Substitutions in a nanobody designed against an Enterobacteriaceae LuxR family transcriptional regulator

Target, the LuxR family regulator: MKKTTCYVKTEIMEHDLTAHFWICPTLTASECCVFELLVKGYTVTQISERRSRSAKTVSIQKHQIYKKLGIRNDVTFWLDLSLSPYVKIKFEPAPVVS

Starting nanobody, numbered sequentially along its chain: DVQLVESGGGLVQPGGSLRLSCAASGFTISSYITGWFRQAPGKEREFIGSITPGDSIFFYAVSEKGRFTISRDNSKNTLYLQMNSLRPEDTAVYYCAATENEDSPEDFAYWGQGTLVTVSS

Here is the predicted structure of the unmutated complex.
């Protein structure tokens, strides 16, 4: 089975930023979908509701994402993500008329 | 009556570019995972890439090395595949497909009939 790259483009409205994540082929398709919601700050419960999956399933997916990307825990999430060799991250200002 | 109809295939020289279209009818394309596959003669169908509802997540097969870009125009209910730097090995029938199943890219439920792309000098 051929490897697939996951690219996530999402808005972080609170900071007027567009975030870009290029994730090397280590996450499954479902894990990439969960990853997008995690970077937006959704809880396991909120992800469970949005994806129609049990909280246990989402918690397992979150744990696998953390393991695969080298994230130790929720408190270190962004630090570990920014240092991960498996993810390229770019932030751009949202289009603004000055 | 769900339909997917590909167009834009044809003969192109190596190094050229081509944009394929996939017009959807009978459903709203933005509510589905939609993507592109191809099948060369005597080979298995190959996943190229897909885009999720909300247009925020893209999946691409590593083998293209960034030559192919998927986009969607939701106002026209149409999926696109932009192919650049085409090579003879890209010669294949290209299919668009759609699914509701986020857990498996192989479980696409709806398929177009395909459009032939020939890359030849």
């Amino acid at each position: 089975m051929k490897k697939t790259t996951c690219y996530v483009k999402t808005e972080i409205m609170e900071h007027d930023l567009t975030a870009h994540f290029w994730i090397c082929p280590t996450l499954t398709a479902s894990e990439c979908c969960v990853f997008e919601l995690l970077v937006k700050g959704y809880t396991v419960t909120q992800i469970s509701e949005r994806r129609s999956r049990s909280a246990k399933t989402v918690s397992i997916q979150k744990h696998q994402i953390y393991k695969k990307l080298g994230i130790r825990n929720d408190v270190t999430f962004w630090l570990d993500l920014s240092l991960s060799p498996y993810v390229k991250i770019k932030f751009e200002p949202a289009p603004v008329v000055s | 009556d769900v339909q997917l109809v590909e167009s834009g295939g044809g003969l192109v020289q190596p190094g050229g570019s081509l944009r394929l279209s996939c017009a959807a009818s009978g459903f709203t394309i933005s509510s589905y995972i939609t993507g592109w596959f191809r099948q060369a003669p005597g080979k298995e169908r190959e996943f190229i890439g897909s885009i999720t509802p909300g247009d925020s997540i893209f999946f691409y097969a590593v083998s293209e090395k960034g030559r192919f870009t998927i986009s969607r125009d939701n106002s026209k209910n149409t999926l696109y595949l932009q192919m650049n730097s085409l090579r003879p090995e890209d010669t294949a029938v290209y299919y668009c497909a759609a699914t509701e199943n986020e857990d498996s890219p192989e479980d696409f439920a709806y398929w177009g009939q395909g459009t032939l792309v020939t890359v030849s000098s």

Nothing was measured in the laboratory; all structures and effects on binding are computed predictions.

(1) The first mutant carried S56T in CDR2 and D103V in CDR3. Ser56 had hydrogen-bonded to target Glu36 and, backbone to backbone, to Lys9, while Asp103 had a hydrogen bond to target Ser30 and salt bridges to Arg51 and Arg53. The predicted effect was strongly negative. No reliable binding pose emerged. The lost charge pairing may have gone uncompensated, although neither substitution was isolated.

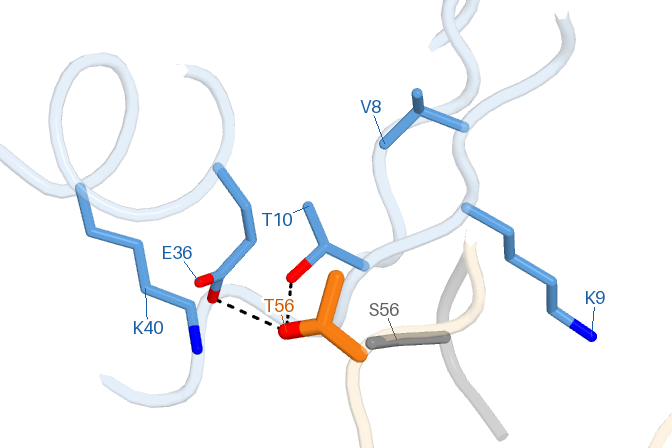
S56T, with the old side chain gray, the new one orange, and target residues, including Lys9 and Glu36, blue. Throughout, dashed lines are the polar contacts of just the one model drawn; only those that persist from model to model count as bonds in the text.

(2) S56N and F58Y were applied to the starting design, replacing the serine bonded to target Lys9 and Glu36 and the phenylalanine that lay against target Tyr7 and paired with its backbone. This mutant was far inferior by the score. Its placement was uncertain, leaving open whether the longer amide or the added hydroxyl was responsible.

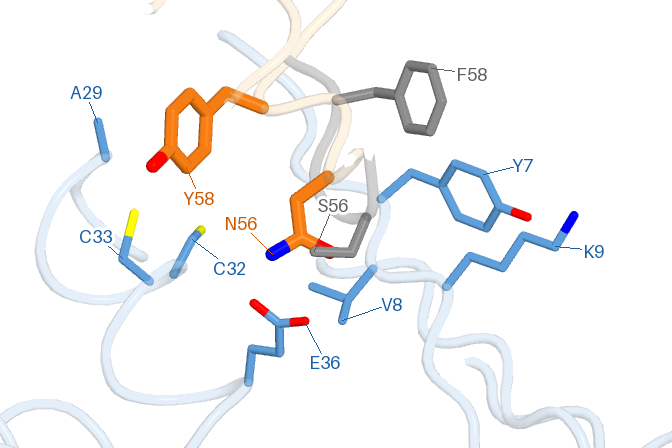
S56N and F58Y overlaid on the earlier pose, near target Tyr7, Lys9 and Glu36.

(3) I57M altered an isoleucine resting on target Cys33 and Glu36, and E102W replaced the salt-bridge partner of target Arg51. Together they had a large negative predicted effect. The complex could not be modelled with confidence. Tryptophan cannot form the ion pair, and flexible methionine may fit less snugly than isoleucine; either could have contributed.

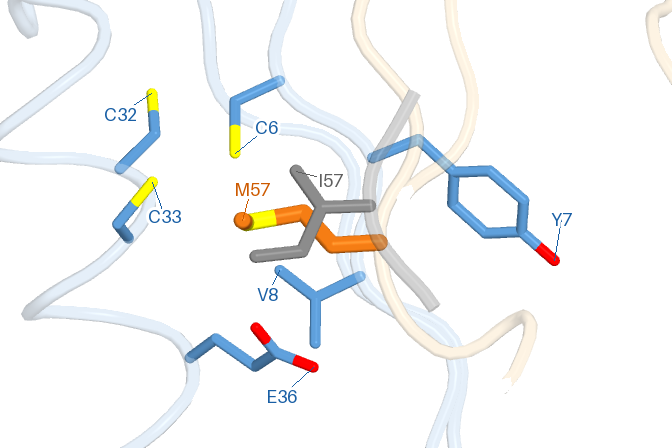
I57M beside target Val8, Cys32, Cys33 and Glu36.

(4) S56E and D103Q changed the serine bonded to target Lys9 and Glu36 and the aspartate engaging target Ser30, Arg51 and Arg53. By the score, the result was far inferior to the starting design. No dependable pose was found. Possible causes were repulsion from target Glu36 and the loss of a charge facing the arginines.

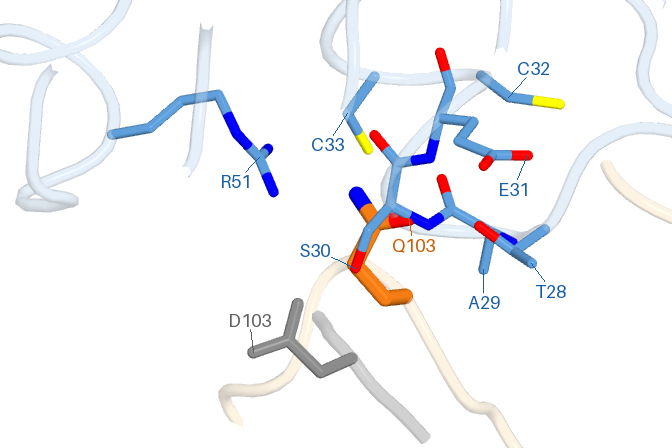
D103Q overlaid on the earlier pose, near target Ser30 and Arg51.

(5) G54S was combined with S56T. Gly54 had no persistent target contact, whereas Ser56 bonded to target Lys9 and Glu36. The predicted effect was positive, and this mutant became the best design so far. Thr56 kept both bonds, and Ser54 gained no steady partner, so the contacts did not explain the gain. Replacing glycine and adding a strand-favoring threonine may have stiffened CDR2.

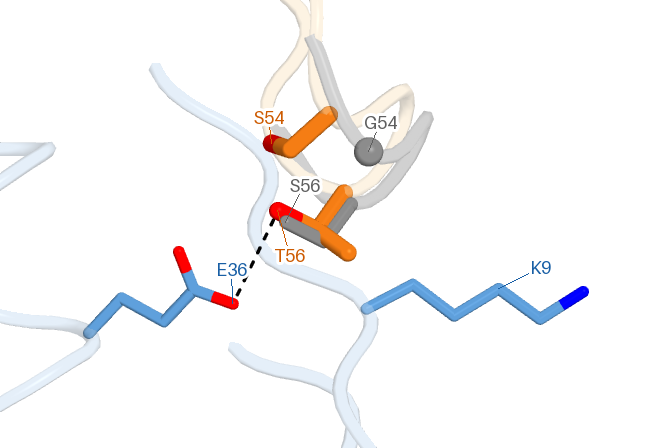
G54S and S56T with target Lys9 and Glu36.

(6) In this new background, F59S removed a ring that sat against target Cys6, Ala29 and Cys32. The mutant proved far inferior by the score. It had no well-defined pose, probably because a small polar serine could not cover this nonpolar patch.

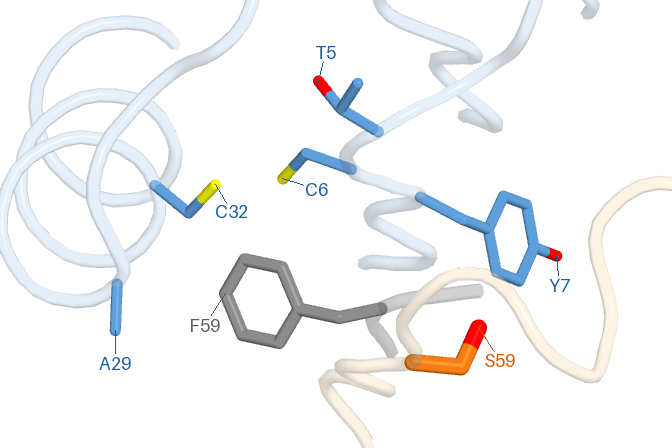
F59S near target Cys6, Ala29 and Cys32.

(7) F58D and E102V replaced the ring lying on target Tyr7 and the carboxylate paired with target Arg51. A strongly negative effect was predicted. The nanobody could not be placed reliably, plausibly because aromatic packing and a salt bridge were removed at once.

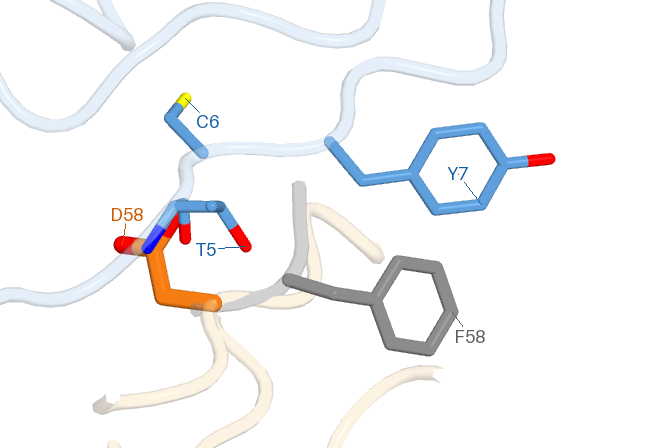
F58D overlaid on the earlier pose, beside target Thr5, Cys6 and Tyr7.

(8) N101S shortened a CDR3 residue that had no steady contact with the target. The predicted effect was essentially neutral, and Asn101 was retained. Serine likewise found no lasting partner, which probably explains why the exchange mattered little.

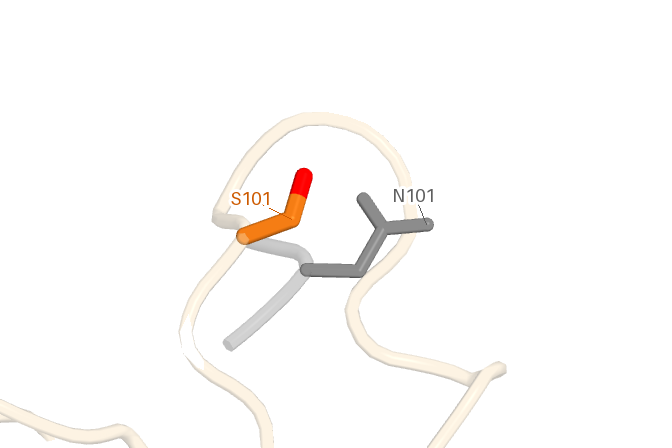
N101S, with no target residue near enough to be drawn.

(9) F58K and F59R put basic residues in place of the rings contacting target Tyr7 and target Cys6, Ala29 and Cys32, respectively. The mutant was inferior by the score. Lys58 preserved both the backbone bond and the packing with target Tyr7. Arg59 hydrogen-bonded to target Thr4 and lay against Thr4 and Ala29, but left the cysteines. That lost packing was a likely cost, although the substitutions were not separated.

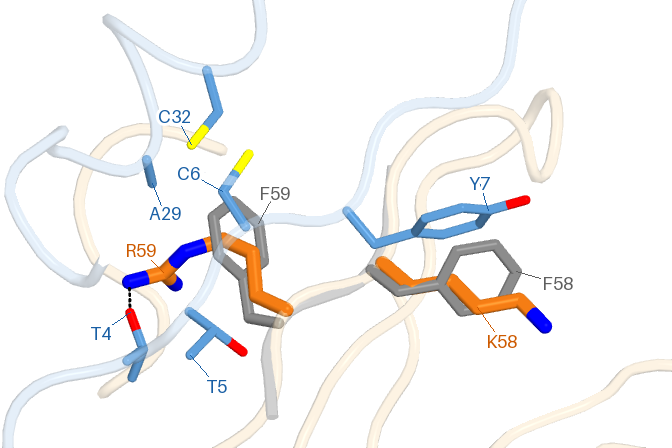
F58K and F59R with target Thr4, Cys6, Tyr7, Ala29 and Cys32.

(10) F58P introduced proline where phenylalanine met target Tyr7 through both side chain and backbone. The predicted effect was large and negative. No trustworthy pose remained. Proline lacks an amide hydrogen and constrains the main chain, so it probably disrupted pairing with the target strand.

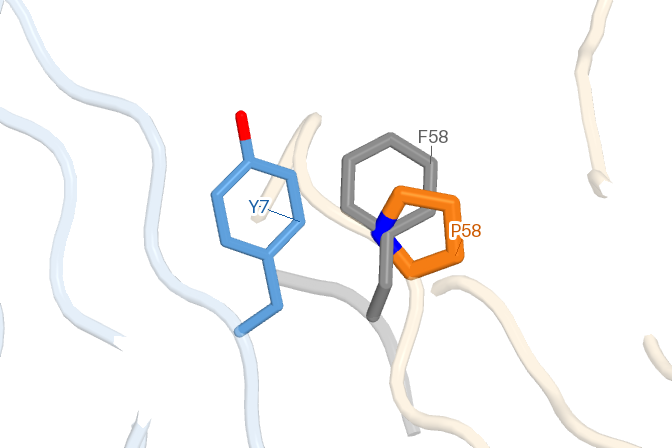
F58P overlaid on the earlier pose, next to target Tyr7.

(11) F58W enlarged the same ring on target Tyr7. By the score, this mutant was about level with the best design so far, and it was not adopted. Trp58 maintained the existing contacts and also reached target Lys9, but the extra packing apparently added little.

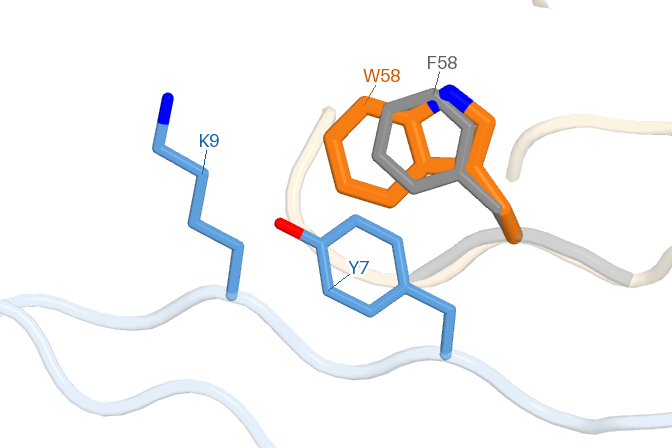
F58W with target Tyr7 and Lys9.

(12) S54G restored the original glycine, and S104K added a charge to CDR3; neither serine had touched the target consistently. The pair was far inferior by the score. The pose was uncertain, and the earlier contacts offered no explanation. A looser CDR2, or a lysine in the loop facing the target's arginines, might have been responsible.

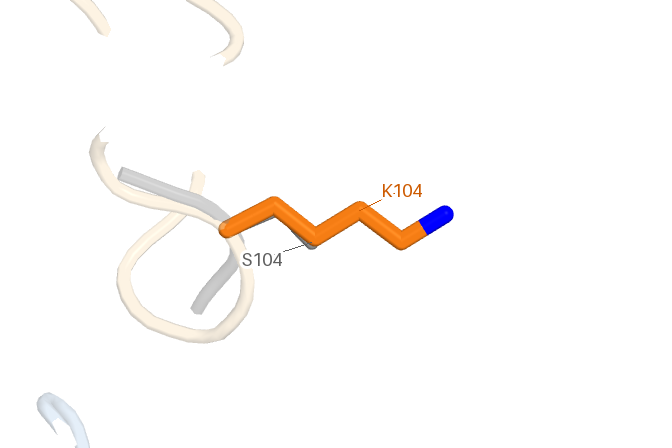
S104K, with no target residue within drawing range.

(13) F59L placed an aliphatic side chain where the ring had covered target Cys6, Ala29 and Cys32. Its predicted effect was strongly negative. Leu59 still reached target Cys6 and Ala29 but not Cys32, and nanobody Tyr60 lost a hydrogen bond to target Thr5. Hydrophobicity alone seemed insufficient without the reach and flat shape of phenylalanine.

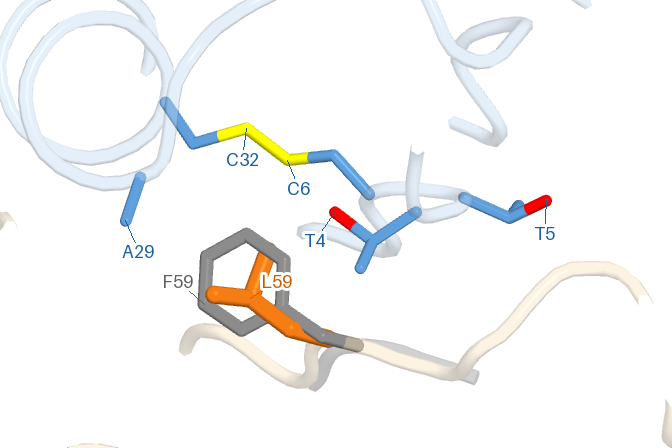
F59L among target Thr5, Cys6, Ala29 and Cys32.

(14) I33M changed a CDR1 residue with no stable target contact. The mutant was superior by the score and became the best design so far. Met33 made no steady contact either, so any benefit was presumably indirect, perhaps through packing that supported the binding loops.

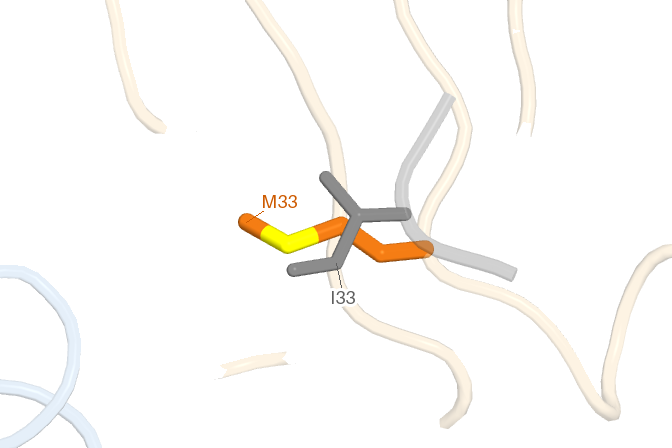
I33M, with no target residue close enough to appear.

(15) D103V and P105D were introduced together. Asp103 had bonded to target Ser30, Arg51 and Arg53, and Pro105 had rested on target Ala29. A positive effect was predicted, and both substitutions were carried forward. Val103 only grazed target Ala29, while Asp105 hydrogen-bonded to target Thr4. Nanobody Glu102 gained a hydrogen bond to target Ser30 and packing against Ser30 and Cys33. This rearrangement apparently outweighed the loss of the Asp103 salt bridges and of the contact between nanobody Val62 and target Pro25.

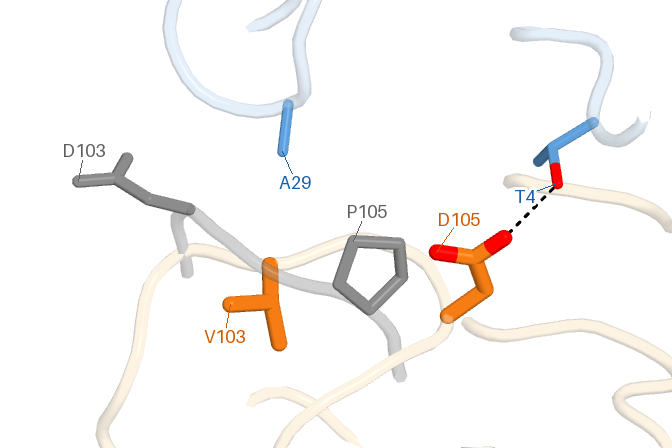
D103V and P105D near target Thr4 and Ala29, with the earlier nanobody overlaid on the new pose.

(16) T56S and E102D each removed a carbon. Thr56 had bonded to target Lys9 and Glu36 and leaned on the latter; Glu102 had engaged target Ser30, Cys33 and Arg51. The score placed this mutant as far inferior. Ser56 kept its bonds without the packing, and Asp102 paired with target Arg51 and Arg53 but left Ser30 and Cys33. Nanobody Asp105 lost its bond to target Thr4, though Val62 regained target Pro25. Close fit seemed to matter more than an added salt bridge.

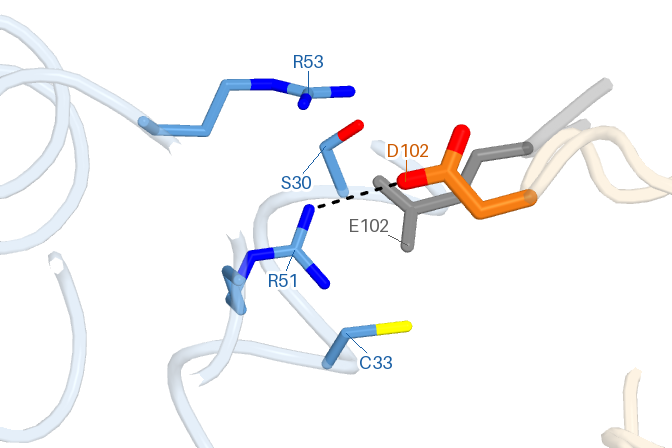
E102D with target Ser30, Cys33, Arg51 and Arg53.

(17) F58L replaced the ring on target Tyr7, and S104R replaced a serine that brushed target Thr4 and Ala29. The predicted effect was sharply negative. No convincing complex was obtained. Arginine may have been too bulky or unfavorably charged there, but a cost from leucine could not be excluded.

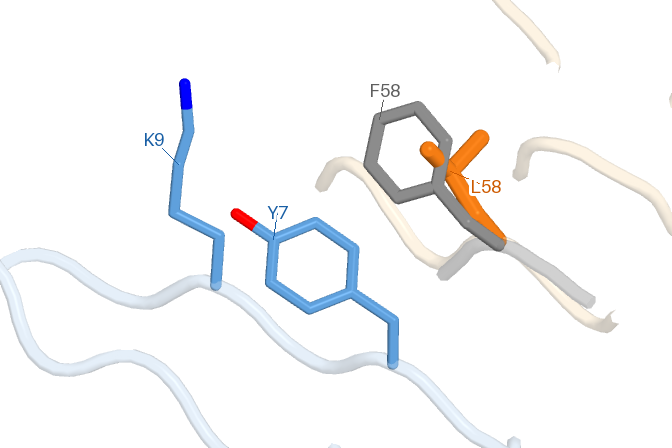
F58L beside target Tyr7 and Lys9.

(18) F58W, at the contact with target Tyr7, was paired with D105L, at the hydrogen bond to target Thr4. This combination was far inferior by the score. Trp58 again added target Lys9, while Leu105 scarcely reached target Thr4 and Ala29. The pose shifted, and nanobody Thr56, Ile57 and Phe59 lost packing against target Glu36, Cys32 and Thr4, respectively. Since F58W alone had been neutral in an earlier background, losing Asp105 was the likelier cause.

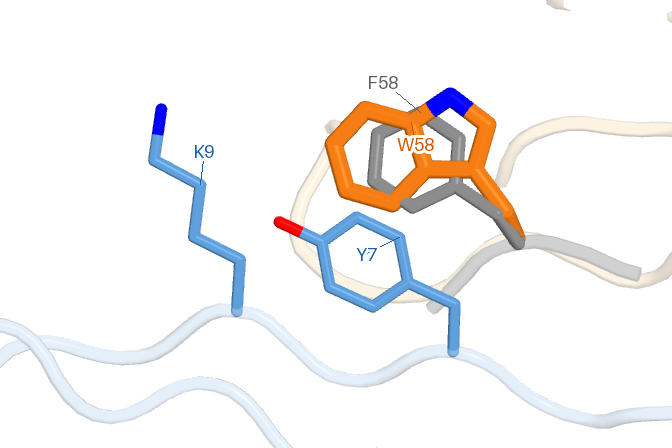
F58W alongside target Tyr7 and Lys9.

(19) F59W enlarged the ring contacting target Thr4, Cys6, Ala29 and Cys32, and D105P reverted the aspartate bonded to target Thr4. The predicted effect was strongly negative. Trp59 retained all but the Thr4 contact, and Pro105 returned to target Ala29. Nanobody Tyr60 lost a hydrogen bond to target Thr5, and Glu102 disengaged from target Ser30. Either the bulkier ring or the restored proline could have disturbed these neighbors.

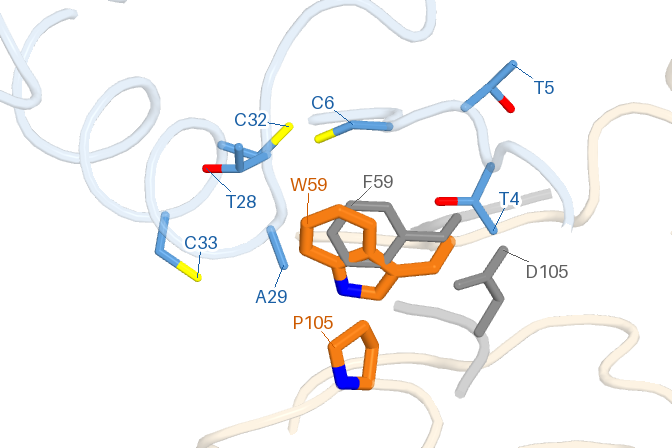
F59W and D105P near target Thr4, Cys6, Ala29 and Cys32.

The best design overall was mutant 15, carrying I33M, G54S, S56T, D103V and P105D. It was far superior to the starting design by the score, and its interface was predicted with confidence.

Final nanobody: DVQLVESGGGLVQPGGSLRLSCAASGFTISSYMTGWFRQAPGKEREFIGSITPSDTIFFYAVSEKGRFTISRDNSKNTLYLQMNSLRPEDTAVYYCAATENEVSDEDFAYWGQGTLVTVSS

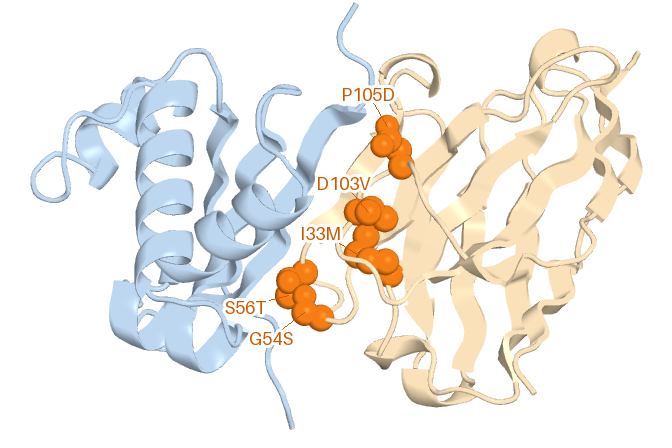
The final complex, with the target pale blue, the nanobody pale orange and the substituted side chains as orange spheres.

The predictions favor a binder whose backbone pairs with the target's N-terminal segment, joining nanobody positions 56, 58, 60 and 62 to target Lys9, Tyr7, Thr5 and Lys3. Along this stretch they favor a compact hydroxyl residue, Thr56, at target Glu36, and the nonpolar Ile57 and Phe59 between the target's strand and helix, with framework Phe47 against target Thr4. Every mutant replacing Phe59 fared worse, whereas position 58 accepted tryptophan as a single change. In CDR3, the preferred arrangement has a long acidic Glu102 spanning target Ser30, Cys33 and Arg51, and Asp105, introduced with Val103, bonding to target Thr4. Met33 and Ser54 belong to the favored design despite lacking steady contacts. The predictions argue against proline at 58 and smaller side chains at 59 and, less certainly because these came only in paired substitutions, against replacing Glu102 or Asp105 or placing a basic residue at 104.